Scientist: What surface does the binder cover on this WXG100 family type VII secretion target from Actinoallomurus?

The target sequence: MANVPAIDSIDANLPLISDAADYIRGVHNALVTEHDNLQQFLLKLKADWNSNASISYDDAQRNWDQAADQVYEVLRNLYVALGHVHNNYLMTDGALAKQWNG

The starting 81-residue minibinder: MDEAFLELIRKQKKTAKATKRFISKNFGPLAEKNPEFKKPVSNFIKALEKVIRILEAVEDLADLDDDDFFEALAEAIADLD

Modelled complex:
Amino acid sequence: MANVPAIDSIDANLPLISDAADYIRGVHNALVTEHDNLQQFLLKLKADWNSNASISYDDAQRNWDQAADQVYEVLRNLYVALGHVHNNYLMTDGALAKQWNG
Amino acid sequence: MDEAFLELIRKQKKTAKATKRFISKNFGPLAEKNPEFKKPVSNFIKALEKVIRILEAVEDLADLDDDDFFEALAEAIADLD
């Protein structure tokens, strides 16, 4: 960048954007990990169940499992987009906006 | 912000809230009877709370232009941390 914008705005934005991407990635990874932990927890508890409540519980869990991919995808898209914004401040200015729309 | 993306954000916020309520109602009492699972249930609920706050921030900032949106989102996320 031959003509650098005001250094204060670039400095403030770069670490803040990088930290936000890292935070959202951490939340995404924690949610995936803890979802798996709860599924294993439920399998252990169901071994002691002998009722129609266990069947209704399975249906509700399956509904969440089927919906969870979209939640994970939204979080991934957000931290990926923040990563592209960070890289755009380091690189050329046109490409990031097009990737966000994709 | 793309209106289709904003509707997806609203939908996933509702999903996360419903899931938090489901887990609290159904896994909370079970975790009390099975102490080794108490922390995993709590951790999942905390992760969902963070998801909800992230999605609320995205929704609140939806009127901004893309360049301003990501900078404002990063500021809002810093306040969550």

Colleague: A long, largely hydrophobic helical face, including Leu31, Leu38 and Trp64, with polar residues such as Glu34 alongside. All three binder helices touch it. Every structure and outcome here is predicted rather than measured.

Scientist: How does the binder fare with arginine in place of Lys11 and serine in place of Asn43?

Colleague: It ranks far lower than its parent, the best design so far. Arg11 loses a glancing contact with target Gln70, while Ser43 still meets target Glu34. That hardly explains the drop, and neither mutation can be singled out.

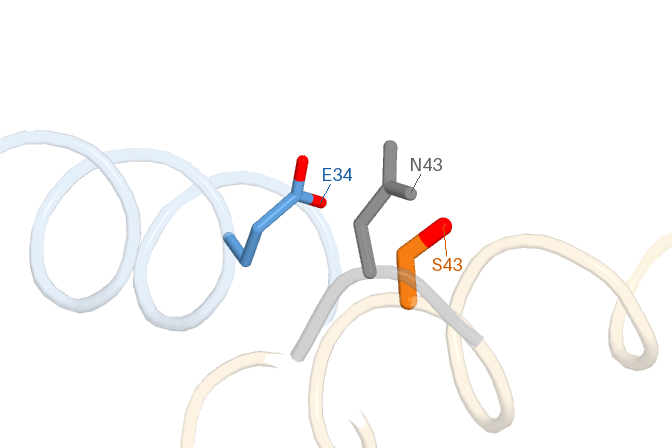
Serine in place of Asn43 beside target Glu34, with the old side chain gray, the new orange and target residues blue. Dashes in these pictures mark polar contacts in a single prediction; the description keeps to bonds found in a majority of the models.

Scientist: And tyrosine in place of Asn43, alone?

Colleague: The calculation strongly disfavors it. Both side chains lie against target Glu34, so the contacts offer no explanation, though the position may prefer asparagine's particular size and polarity.

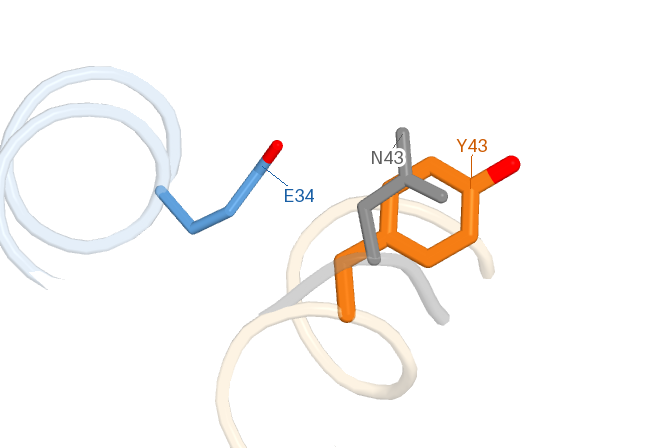
Tyrosine in place of Asn43, beside target Glu34.

Scientist: What about valine in place of Leu30 with serine in place of Phe70?

Colleague: That mutant is predicted to bind much more weakly. Val30 keeps target Leu45 but loses Trp49. Phe70 covered target Ala81, Leu82, Val85 and Trp100, whereas serine only grazes Ile17. Lost hydrophobic packing at either site, or both, could be responsible.

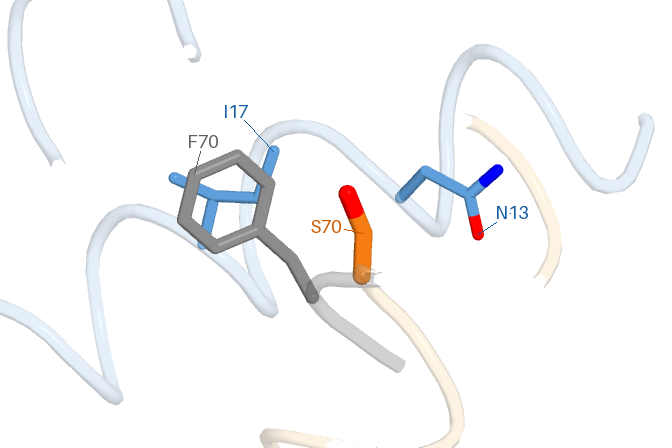
Serine in place of Phe70 near target Asn13 and Ile17, with the old binder overlaid on the new pose.

Scientist: Glutamate in place of Pro40, with isoleucine in place of Phe44?

Colleague: The pair is predicted to be damaging. Glu40 touches target Asn37 but brings negative charge near target Glu34. Ile44 keeps target Glu34 and Trp64 while losing the ring's contacts with Leu31, His35 and Leu38. Repulsion and poorer filling are both plausible causes.

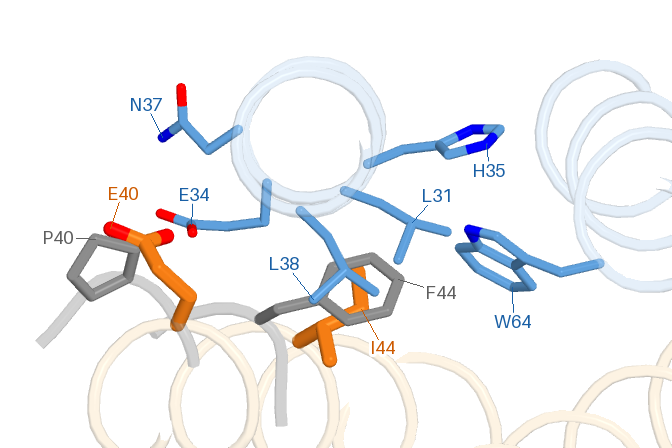
Isoleucine in place of Phe44 and glutamate in place of Pro40, with target Leu31, Glu34, His35, Asn37, Leu38 and Trp64.

Scientist: How about proline in place of Lys11 and glutamate in place of Asn26?

Colleague: The ranking barely moves, so the parent stays. Pro11 has no lasting target contact, but lysine had little to lose. Glu26 retains the backbone hydrogen bond to target Tyr57 and adds packing against it.

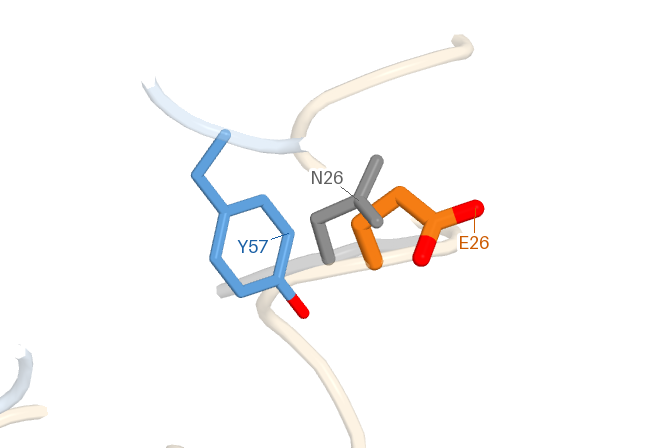
Glutamate in place of Asn26, beside target Tyr57.

Scientist: And proline in place of Leu55?

Colleague: This one ranks lower. Leucine only brushed target Val74 and Leu78. Proline loses that, and contacts elsewhere go too, including binder Ile54 with target Tyr23. Lacking a backbone amide hydrogen, proline may distort the second helix.

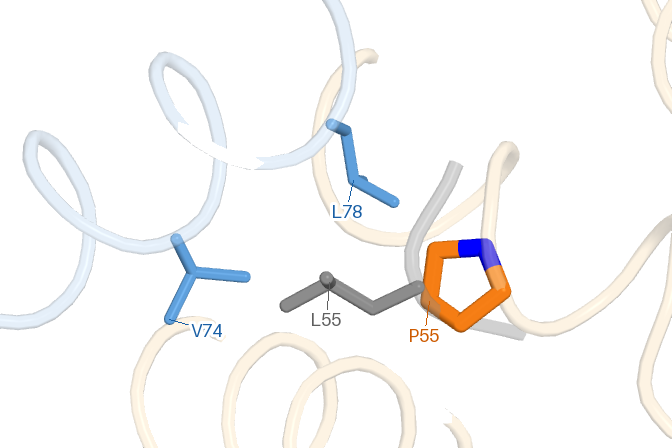
Proline in place of Leu55, near target Val74 and Leu78.

Scientist: What of leucine in place of Ala47 with glutamine in place of Asp81?

Colleague: The mutant is predicted to bind more tightly and becomes the parent. On the second helix, Ala47 reached only target Leu31, while leucine also reaches Ala30 and Glu34. Terminal Gln81 rests on target Tyr23, as aspartate did. Fuller packing is a plausible reason, but removing a charge could also matter.

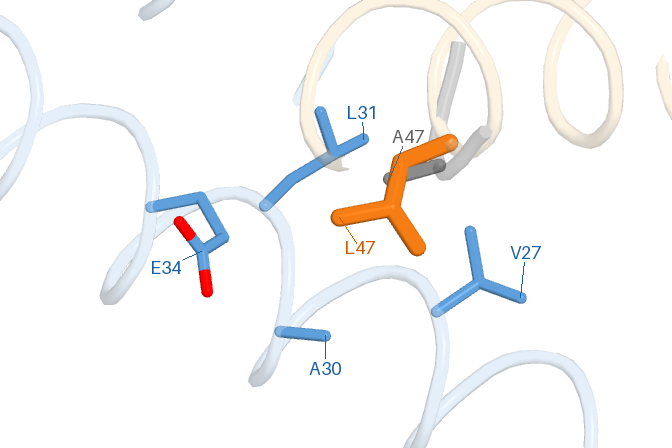
Leucine in place of Ala47, with target Val27, Ala30, Leu31 and Glu34.

Scientist: On that parent, what does leucine in place of Pro40 do?

Colleague: It is predicted to be tolerated, without earning a place. Proline already touches target Leu38 and Phe41 here, and leucine's added reach to Asn37 brings no evident benefit.

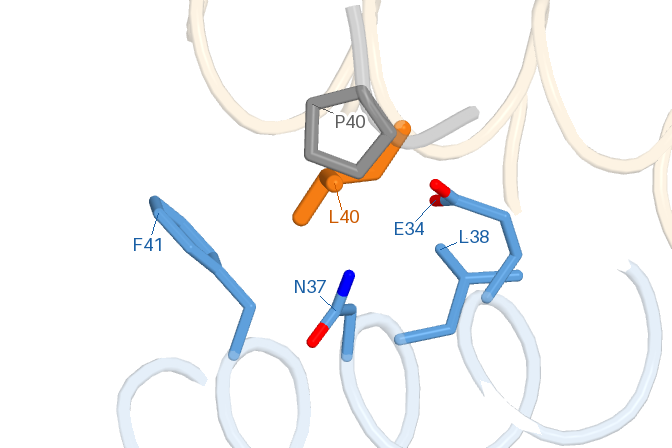
Leucine in place of Pro40, with target Glu34, Asn37, Leu38 and Phe41.

Scientist: Serine in place of Glu71, plus methionine in place of Asp79?

Colleague: They rank level with the parent. Ser71 gives up hydrogen bonds to target Asn13 and Tyr89, and position 79 has no stable target contact either way. Those bonds may add little because water competes for the same groups.

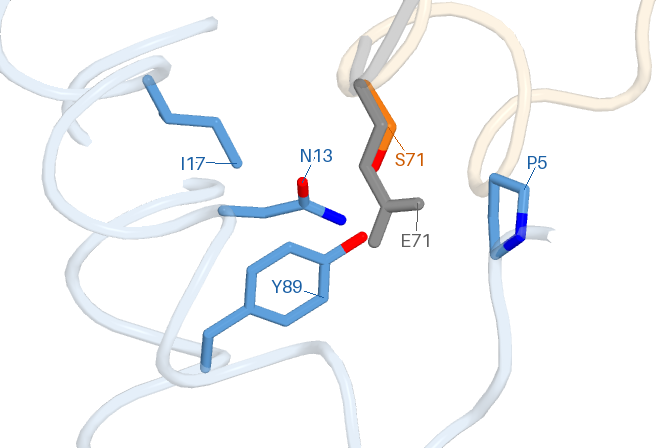
Serine in place of Glu71, with target Pro5, Asn13, Ile17 and Tyr89.

Scientist: What happens with histidine in place of Asn34 in the binder's loop?

Colleague: Predicted binding is essentially unchanged. Histidine keeps the contact with target Leu45 and adds a hydrogen bond to Asp48, apparently for little net gain.

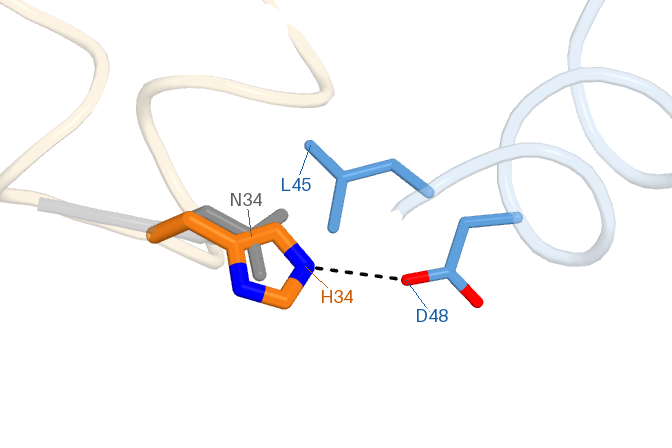
Histidine in place of Asn34, beside target Leu45 and Asp48.

Scientist: And glutamate in place of Ser24?

Colleague: The calculation is indifferent. Neither side chain engages the target from this first-helix position, which probably explains why the new charge matters so little.

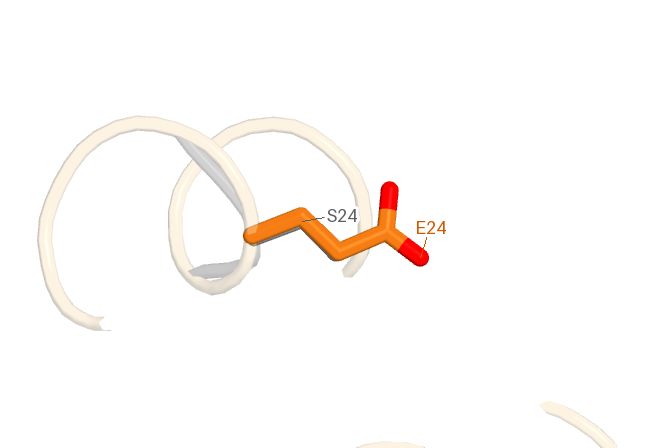
Glutamate in place of Ser24, with no target residue near enough to draw.

Scientist: How about leucine in place of Phe37 and threonine in place of Asp68?

Colleague: Together they are predicted to be tolerated. Leu37 loses target Leu38 but holds Phe41 and Leu45, so a smaller hydrophobic side chain seems sufficient. Position 68 makes no persistent target contact before or after.

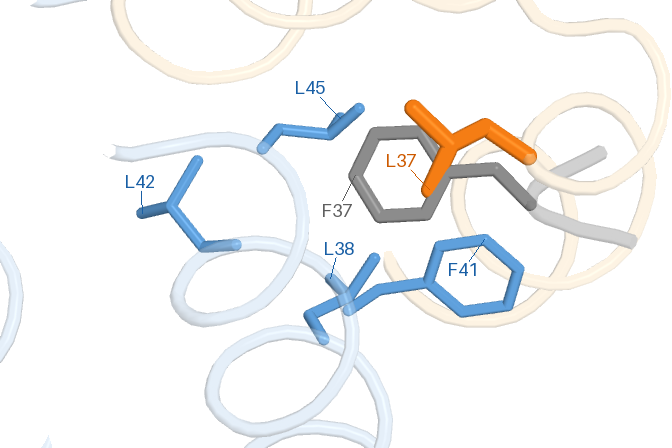
Leucine in place of Phe37, with target Leu38, Phe41, Leu42 and Leu45.

Scientist: Alanine in place of Gln12, together with leucine in place of Pro40?

Colleague: That ranks about the same as the parent. Ala12 keeps target Val74 and loses Gln70, while Leu40 again adds target Asn37. Since Leu40 alone was neutral, the glutamine looks dispensable.

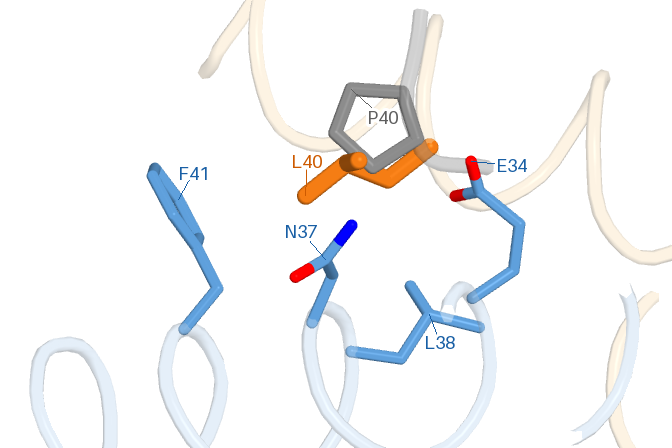
Leucine in place of Pro40, near target Glu34, Asn37, Leu38 and Phe41.

Scientist: What about valine in place of Phe22 with glycine in place of Gln81?

Colleague: Weaker binding is predicted. On the first helix, Phe22 spanned target Trp49, Ile55 and Ala60, but valine reaches only Ala60. Gly81 nearly lets go of target Tyr23, and binder Phe27 loses target Trp49 and Trp64. Both mutations remove packing, so either could contribute.

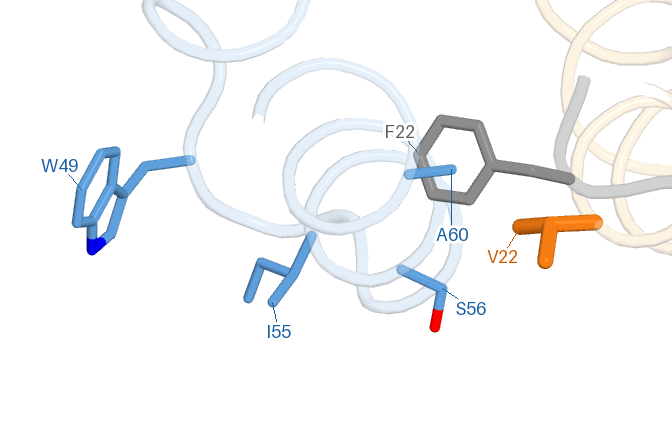
Valine in place of Phe22, with target Trp49, Ile55, Ser56 and Ala60.

Scientist: And lysine in place of Asp66?

Colleague: It is neither favored nor disfavored. Neither residue holds a target contact from this third-helix site, so the charge reversal probably goes largely unfelt.

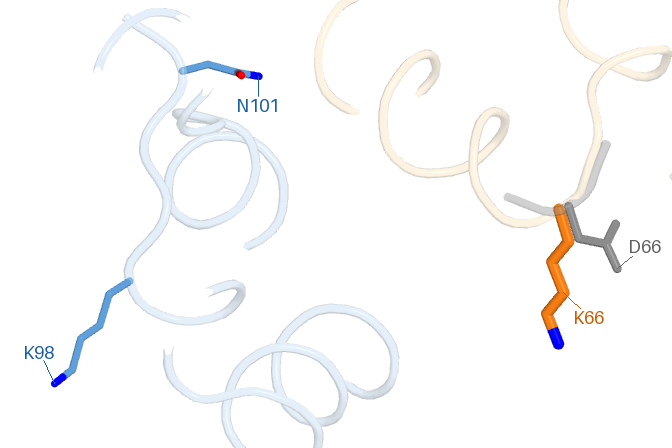
Lysine in place of Asp66, with target Lys98 and Asn101.

Scientist: What does tyrosine in place of Phe44 do?

Colleague: It is predicted to be advantageous, and joins Leu47 and Gln81 in the parent. The ring keeps its contacts with target Leu31, Glu34, His35, Leu38 and Trp64, and tyrosine adds hydrogen bonds to target Trp64 and Tyr72. The likely benefit is a hydroxyl that finds partners without sacrificing any packing.

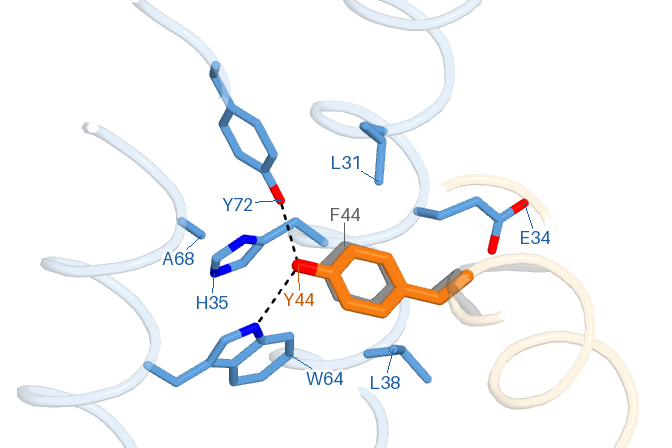
Tyrosine in place of Phe44, among target Leu31, Glu34, His35, Leu38, Trp64 and Tyr72.

Scientist: How does alanine in place of Phe70 fare?

Colleague: It ranks alongside the new parent. Alanine keeps target Val85 and loses Ala81 and Leu82, but binder Leu73 picks up target Leu82, perhaps compensating. The earlier drop with Ser70 may therefore reflect serine's polarity or the accompanying Val30, though the parent differed.

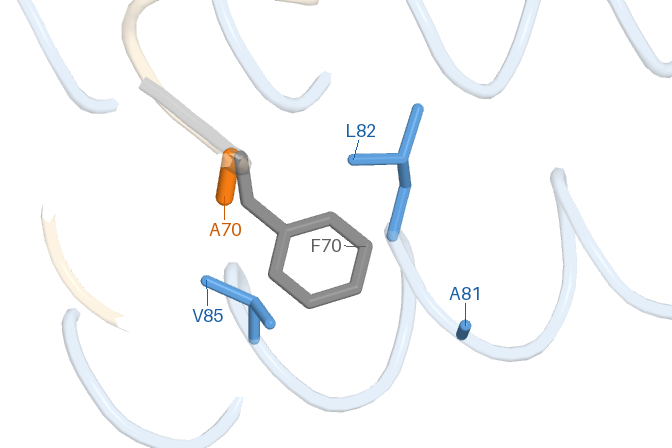
Alanine in place of Phe70, beside target Ala81, Leu82 and Val85.

Scientist: And phenylalanine in place of Leu30?

Colleague: The calculation shows no real preference. The ring keeps target Leu45 and Trp49 and adds Asp48, while binder Phe37 loses target Leu45 and binder Leu47 loses target Glu34. The gains and losses may cancel.

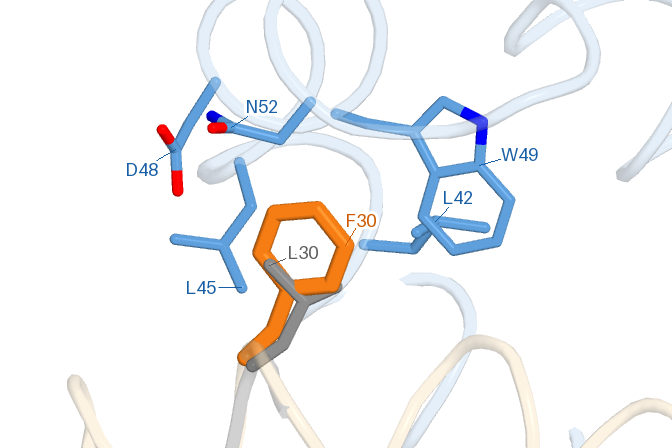
Phenylalanine in place of Leu30, with target Leu42, Leu45, Asp48, Trp49 and Asn52.

Scientist: Which design comes out best overall?

Colleague: The one carrying Tyr44, Leu47 and Gln81. It ranks far higher than the start, and its interface is predicted with confidence.

Its sequence: MDEAFLELIRKQKKTAKATKRFISKNFGPLAEKNPEFKKPVSNYIKLLEKVIRILEAVEDLADLDDDDFFEALAEAIADLQ

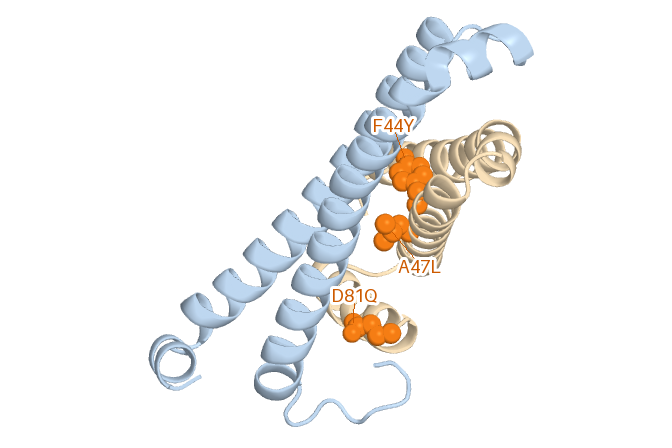
The final complex, with the target pale blue, the binder pale orange and side chains that differ from the start as orange spheres.

Scientist: So what does this target want from a binder?

Colleague: The predictions favor an aromatic ring at binder position 44, preferably tyrosine, packed among target Leu31, His35 and Leu38 and hydrogen-bonded to target Trp64 and Tyr72. They also favor keeping binder Asn43, and pairing Leu47 with Gln81, which meet target Leu31 and Tyr23 respectively.

Around these, large hydrophobic side chains at binder positions 22, 27, 30 and 37 cover the target's Phe41, Leu45, Trp49 and Trp64. Leucine suffices at 37, and the third helix tolerates alanine at 70 or serine at 71.

The calculation disfavors tyrosine at 43, proline at 55, and the combinations that shrink 22 and 81, shrink 30 and 70, or remove the ring at 44 while placing an acid near target Glu34. Charge changes away from the interface bring no predicted gain.